The surface at issue on this alpha/beta hydrolase from Bacteroidota brings together the two ends of the chain shown, which may be a single domain of the protein. A strand and loop near the beginning join helices near the end, offering a nanobody a mixture of backbone, hydrophobic side chains and charged groups.

Target sequence: EQMIALAKMPFDFGDANISKITAPVLIISGDNDGLDKIELIKTYQLLGGAVAADLGAMPKSQLAIVPAQGHVTLMMQTATILNYLDSFLK

Starting nanobody: QVQLVESGGGLVQPGGSLRLSCAASGIGDNPYFMGWYRQAPGKQRELVARSLSDGSTQYADSVKGRFTISRDNDKSTVYLQMNSLKPEDTAVYYCNILTFDDDGFLMLISWGQGTQVTVSS

Predicted starting complex, target first:
């Protein structure tokens, strides 16, 4: 089972709850969508991401911060979202 | 709980046709997409076709013009009409549905068990 979190995912569940998620999660956010990017990166770290993968395994969860996108404009980028989704689902 | 039942696979000669069906339960009225992926031996799973909630469709380049996805929302069923089949279409075909979970803020992927399509003379 795989999970996809769009930019409006509620990241206020608390660090302990996020660290219990074992399913792969794809996070897609616009760089100007109003979400705190420091908190977004912390969430990604709790999912096992933001590591140097060259000497180890690639984490199962993925993060995309899409340039020049707000919340509304990101939702209109169907091709970009589906491209990341298709790669994540392989 | 989403449950998917695929049918319609089988053995067919090159140039033949098959129609795959996927009956879904537990998916609500408007899933984000319903679609078909396939996996041939030794290859990664690849998108074949999908139908989005806005009515638009997408196809892999290798099947455009030969395959048609359609859905019957009253029966919660998605179909894949496969015409002009080629040996390279041989694969296990999986129905795939993207829906929201009970919390309403995550999207979940559901897969069927797969149906074998074999195109051989």
């Amino acid at each position: 089972e795989q999970m996809i979190a769009l930019a409006k995912m509620p990241f206020d569940f608390g660090d302990a709850n996020i660290s219990k998620i074992t399913a792969p999660v794809l996070i897609i956010s616009g760089d100007n969508d109003g979400l705190d990017k420091i908190e977004l990166i912390k969430t990604y770290q709790l999912l096992g991401g933001a590591v140097a993968a060259d000497l180890g395994a690639m984490p199962k969860s993925q993060l995309a911060i899409v340039p020049a996108q707000g919340h509304v404009t990101l939702m209109m980028q169907t091709a970009t979202i589906l491209n990341y989704l298709d790669s994540f689902l392989k | 709980q989403v449950q998917l039942v695929e049918s319609g696979g089988g053995l067919v000669q090159p140039g033949g046709s098959l129609r795959l069906s996927c009956a879904a339960s537990g998916i609500g009225d408007n899933p984000y997409f319903m679609g078909w992926y396939r996996q041939a031996p030794g290859k990664q799973r690849e998108l074949v076709a999908r139908s989005l909630s806005d009515g638009s469709t997408q196809y892999a380049d290798s099947v455009k013009g030969r395959f048609t996805i359609s859905r019957d929302n009253d029966k919660s069923t998605v179909y894949l009409q496969m015409n002009s089949l080629k040996p390279e279409d041989t694969a296990v075909y999986y129905c795939n549905i993207l829906t929201f979970d009970d919390d309403g803020f995550l999207m979940l992927i559901s897969w069927g068990q797969g149906t074998q399509v074999t195109v051989s003379s």

All structures and changes in binding described here come from computer prediction, with nothing measured in the lab. Residues are numbered sequentially along each chain, without an antibody numbering scheme. Each mutant is built on the best design so far, called the baseline, and compared with it.

The first mutant has isoleucine in place of Phe105 and valine in place of Leu106, in the binder's CDR3 loop. The starting design has no reliable placement on the target, so neither old residue has known partners. Predicted affinity is about the same, and the baseline stays. Trimming these hydrophobic side chains leaves the placement uncertain.

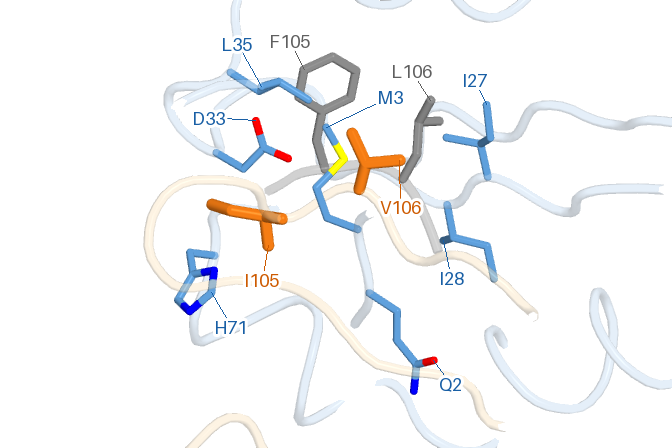
Isoleucine in place of Phe105 and valine in place of Leu106, with the old binder laid onto the new pose: old side chains are gray, new ones orange, and target residues, including Met3, Ile28 and His71, blue. Throughout, dashed lines are the polar contacts of just the one model drawn; some don't hold up in repeat predictions, and the text doesn't count them.

Next comes methionine in place of Phe33, a CDR1 residue that also has no assignable contacts. This leaves predicted affinity essentially unchanged. A flexible chain defines the complex no better than the ring does, and the mutation is dropped.

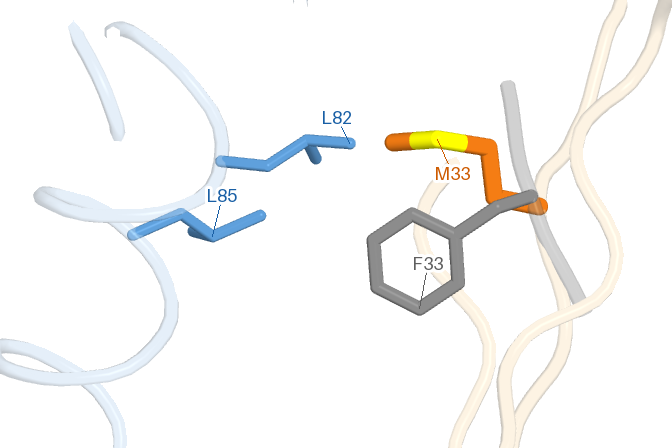
Methionine in place of Phe33, with target Leu82 and Leu85.

Histidine in place of Leu52, in CDR2, is paired with glutamate in place of Phe105, again with no established contacts to lose. Predicted affinity holds level. Making these positions polar yields no trustworthy pose, so the starting design remains the baseline.

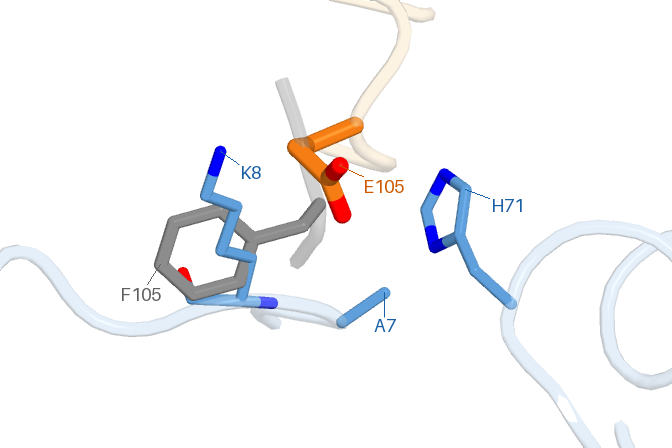
Glutamate in place of Phe105, with target Ala7, Lys8 and His71 and the old binder laid onto the new pose.

The same positions then receive glycine in place of Leu52 and tyrosine in place of Phe105, removing one side chain and adding a hydroxyl to the other. There is no appreciable change in predicted affinity. The pose is still unresolved, and neither mutation is kept.

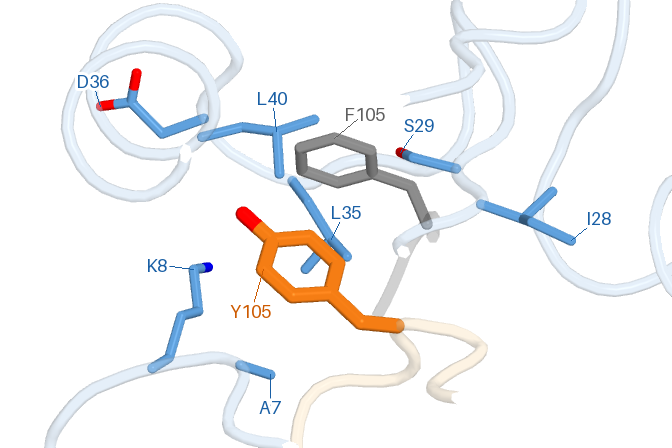
Tyrosine in place of Phe105, with target residues including Lys8, Ile28 and Leu35 and the old binder laid onto the new pose.

Another mutant puts tryptophan in place of Phe105 and glycine in place of Met107, both in the still unplaced CDR3. Predicted affinity is higher, and this becomes the baseline. Binder Trp105 rests against target Lys8, Met9 and Pro10, while binder Gly107 forms a backbone hydrogen bond with the backbone of target Ile4. Glycine may let CDR3 approach the target strand closely while the large indole covers the adjoining loop, though their contributions cannot be separated.

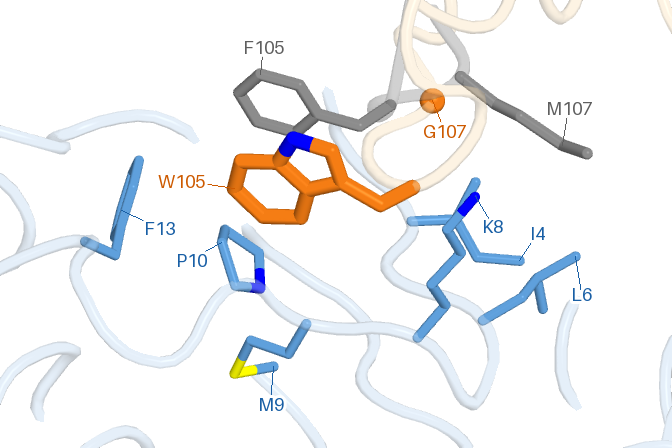
Tryptophan in place of Phe105 and glycine in place of Met107, with target residues including Ile4, Lys8, Met9 and Pro10.

On this baseline, leucine in place of Gly104 accompanies phenylalanine in place of Gly107. The first glycine has no lasting target contact, and the second bonds to target Ile4. The mutant has lower predicted affinity and is set aside. Binder Leu104 reaches target Phe13, and binder Phe107 touches target Ala7, its backbone now bonding to Ala5. Binder Leu106 gains target Leu6, but framework residues Tyr37 and Arg45 lose target Leu89. The added bulk may shift the strand pairing at the expense of contacts elsewhere.

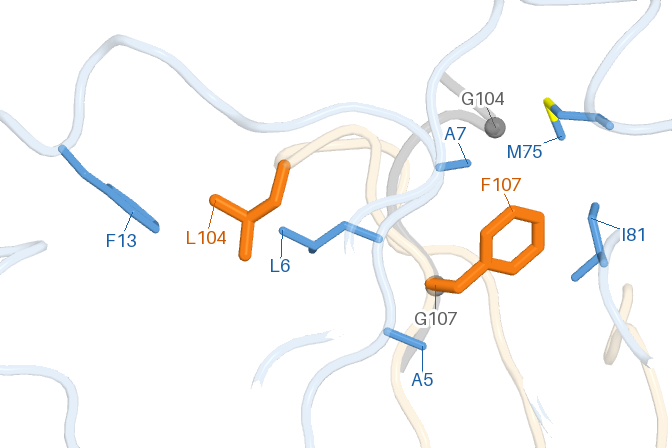
Phenylalanine in place of Gly107 and leucine in place of Gly104, with target residues including Ala5, Ala7 and Phe13 and the old binder laid onto the new pose.

Proline goes in place of both Arg50 and Leu98. In the baseline, CDR2's Arg50 lies against target Leu82 and forms a salt bridge with Asp86, while CDR3's Leu98 touches target Ile4. Predicted affinity is far lower, and both mutations are discarded. No dependable pose remains. Losing the charge pair could be responsible, as could proline's restricted backbone and missing amide hydrogen, which often disrupt strands.

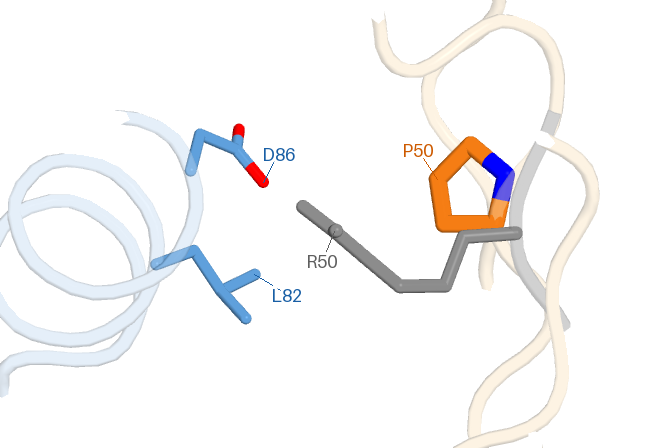
Proline in place of Arg50, with target Leu82 and Asp86 and the mutant laid onto the earlier pose.

Valine in place of Phe33 comes with leucine in place of Ile109. Binder Phe33 touches target Leu85, while Ile109, in CDR3, pairs backbones with target Gln2 and nestles against that residue and Leu89. The result is much lower predicted affinity, so the baseline stands. The mutant cannot be placed reliably. Isoleucine's branching near the backbone favors strands and may matter here, but this pair alone cannot show which mutation is responsible.

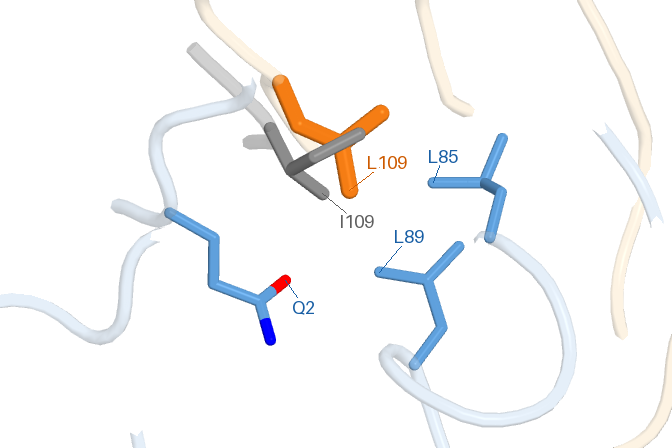
Leucine in place of Ile109, with target Gln2, Leu85 and Leu89.

Within CDR3, asparagine in place of Phe100 joins glutamate in place of Leu108. The phenylalanine contacts target Ile4 and Leu6, and the leucine contacts target Glu1. Predicted affinity barely moves, and the pair is not retained. Binder Asn100 finds no steady partner, while Glu108 hydrogen bonds to target Gln2. Binder Asp101 gains a salt bridge to target Lys8, but Gly107 loses its bond to target Ile4, so gains and losses may cancel.

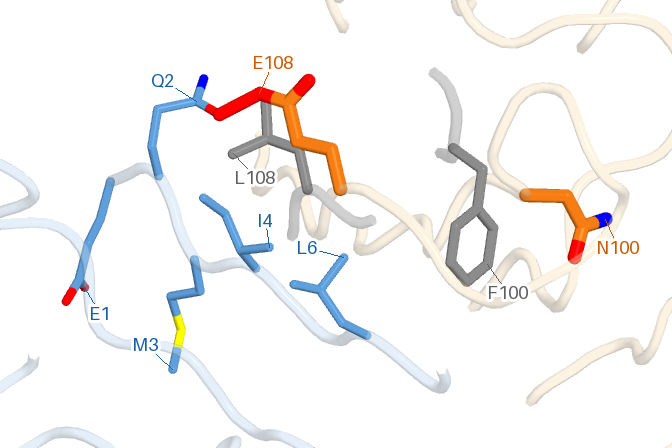
Glutamate in place of Leu108 and asparagine in place of Phe100, with target residues including Glu1, Gln2, Ile4 and Leu6.

The next mutant carries isoleucine in place of Leu98, which touches target Ile4, and serine in place of Asp103, which has no persistent partner. With predicted affinity about equal, the baseline is unchanged. Binder Ile98 meets target Leu85 as binder Phe33 loses it, and Ser103 stays unengaged. This looks like a redistribution of hydrophobic contact with little net benefit.

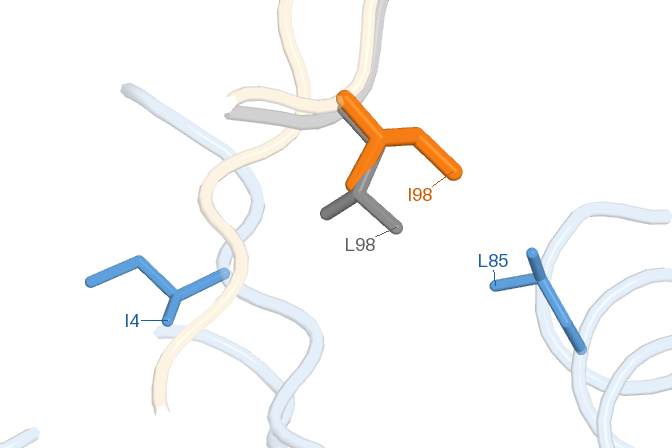
Isoleucine in place of Leu98, with target Ile4 and Leu85.

Isoleucine in place of Leu52 and valine in place of Leu108 alter residues touching target Leu82 and Glu1, respectively. Predicted affinity is again similar, and neither is carried forward. Both contacts survive and binder Ile52 adds target Thr78, although binder Arg45 loses its hydrogen bond to target Leu89. These positions seem to tolerate modest changes in hydrophobic shape.

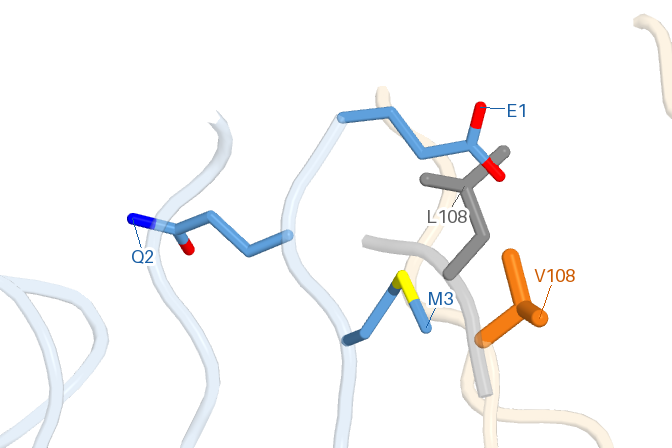
Valine in place of Leu108, with target Glu1, Gln2 and Met3.

Proline in place of Trp105 and leucine in place of Gly107 change the residues that cover the target's Lys8 to Pro10 loop and bond to its Ile4. Predicted affinity comes out lower, and the baseline holds. The binder shifts, bringing Pro105 against target Asp33, Leu35 and His71, and Leu107 against target Ile28, Leu74, Met75 and Ile81. This new packing apparently fails to repay the loss of the earlier arrangement, including its backbone bond to target Ile4.

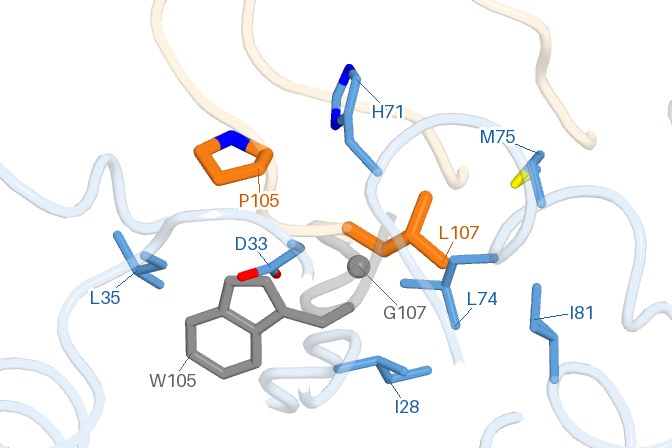
Proline in place of Trp105 and leucine in place of Gly107, with target residues including Ile28, Leu35, His71 and Met75 and the old binder laid onto the new pose.

Valine in place of Leu106 is combined with aspartate in place of Gly107. The leucine only grazes target Ile4, the glycine's backbone partner. This mutant's predicted affinity is lower, and it is dropped. Its pose is too uncertain for contacts to explain why, though a charged side chain at binder position 107 may hinder a close approach to the strand.

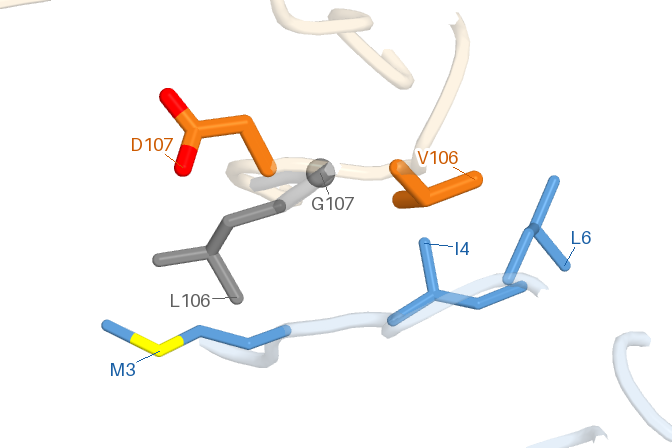
Valine in place of Leu106 and aspartate in place of Gly107, with target Met3, Ile4 and Leu6 and the mutant laid onto the earlier pose.

Valine in place of Phe33 returns, now with phenylalanine in place of Leu108. The old residues touch target Leu85 and Glu1, respectively. Predicted affinity is far higher, making this the baseline. Binder Val33 has no steady contact, while Phe108 spans target Glu1 and Met3. Elsewhere, binder Asp101 and Asp103 form salt bridges with target Lys8, and Trp105 reaches target Met75, although some packing on target Ile4 and Leu6 is lost. The ring at 108 may seat CDR3 better, or the smaller valine may give it room. Since valine is acceptable here, suspicion for the earlier large drop falls on leucine at binder position 109.

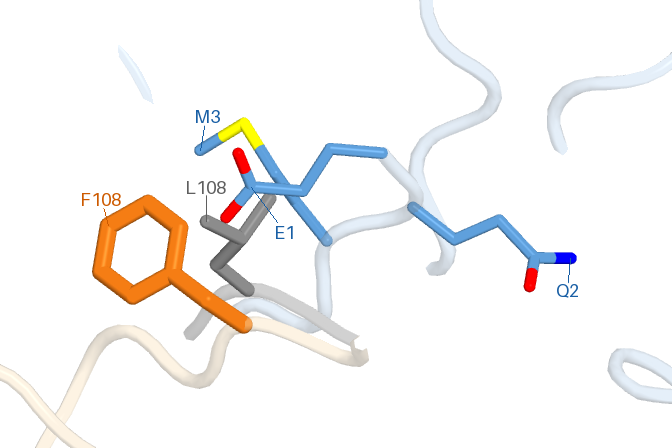
Phenylalanine in place of Leu108, with target Glu1, Gln2 and Met3.

Glutamate in place of Trp105 is then tried alone. In this baseline, the tryptophan pairs backbones with target Leu6 and lies against Lys8, His71 and Met75. The mutation gives higher predicted affinity and joins the baseline. Binder Glu105 preserves those contacts, adding a salt bridge to target Lys8 and a hydrogen bond to target His71. A carboxylate probably complements these neighbors better than an indole does. Glutamate brought no gain when paired with His52 in the starting binder, so its benefit seems to depend on a loop that is already positioned.

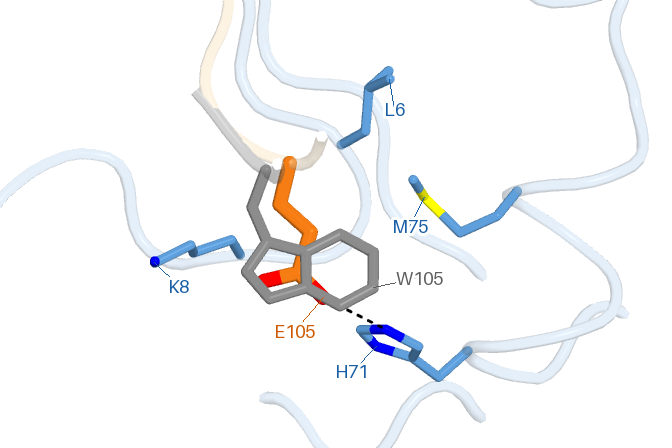
Glutamate in place of Trp105, with target Leu6, Lys8, His71 and Met75.

Phenylalanine in place of Arg50 is paired with leucine in place of Phe100. The arginine still engages target Leu82 and Asp86, whereas Phe100 now only brushes target Leu6. Predicted affinity ends up far lower, and the mutant is rejected. Binder Phe50 merely skims target Leu85 and Leu89, and Leu100 has no stable partner. Binder Arg45 and Leu106 also lose target Leu89 and Pro10, respectively. The missing salt bridge is a plausible cause, though it is not tested alone.

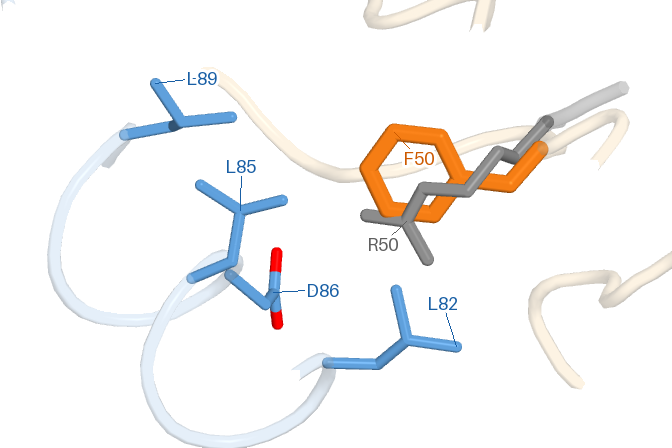
Phenylalanine in place of Arg50, with target Leu82, Leu85, Asp86 and Leu89.

Tyrosine in place of Asp101 comes with arginine in place of Ile109. The aspartate forms a salt bridge with target Lys8, and the isoleucine bonds to the backbone of target Gln2 while touching Gln2, Met3 and Leu89. Much lower predicted affinity follows, leaving the baseline intact. No credible pose emerges. Removing a charge pair and pushing a long, charged side chain into a largely hydrophobic spot could each contribute.

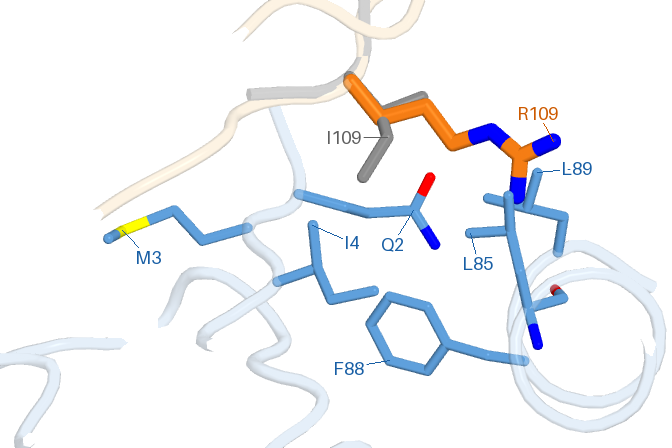
Arginine in place of Ile109, with target residues including Gln2, Met3 and Leu89 and the mutant laid onto the earlier pose.

The best design overall has valine in place of Phe33, glutamate in place of Phe105, glycine in place of Met107 and phenylalanine in place of Leu108. Its predicted affinity is far higher than the starting design's, and its interface is modelled with confidence.

Final nanobody: QVQLVESGGGLVQPGGSLRLSCAASGIGDNPYVMGWYRQAPGKQRELVARSLSDGSTQYADSVKGRFTISRDNDKSTVYLQMNSLKPEDTAVYYCNILTFDDDGELGFISWGQGTQVTVSS

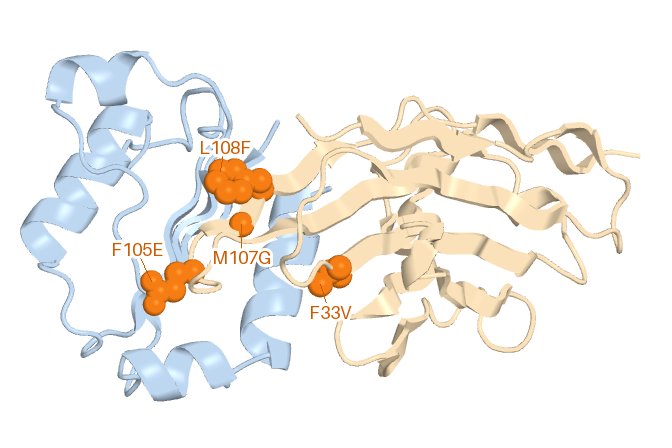
The whole final complex, with the target pale blue, the binder pale orange and the side chains that differ from the start as orange spheres.

The predictions favor a CDR3 that runs along the target's first strand, with binder positions 105, 107 and 109 pairing backbones with target Leu6, Ile4 and Gln2. They favor glycine at 107, isoleucine at 109 against target Met3 and Leu89, and phenylalanine at 108 over target Met3, in combination with valine at binder position 33. Around target Lys8 they favor acidic side chains: binder Asp101, Asp103 and especially Glu105, which also reaches target His71 and is the only improvement traced to a single mutation.

On the target's end helix, the favored design keeps binder Arg50 and Tyr37 on target Asp86, an aliphatic residue at binder position 52 on target Leu82, and framework Tyr37, Arg45 and Trp111 around target Leu89. Although the evidence comes from paired mutations, the predictions argue against bulky or charged side chains at binder position 107, replacing Arg50 or Ile109, and introducing prolines at the interface. New hydrophobic contacts appear to offer little when they displace the strand pairing.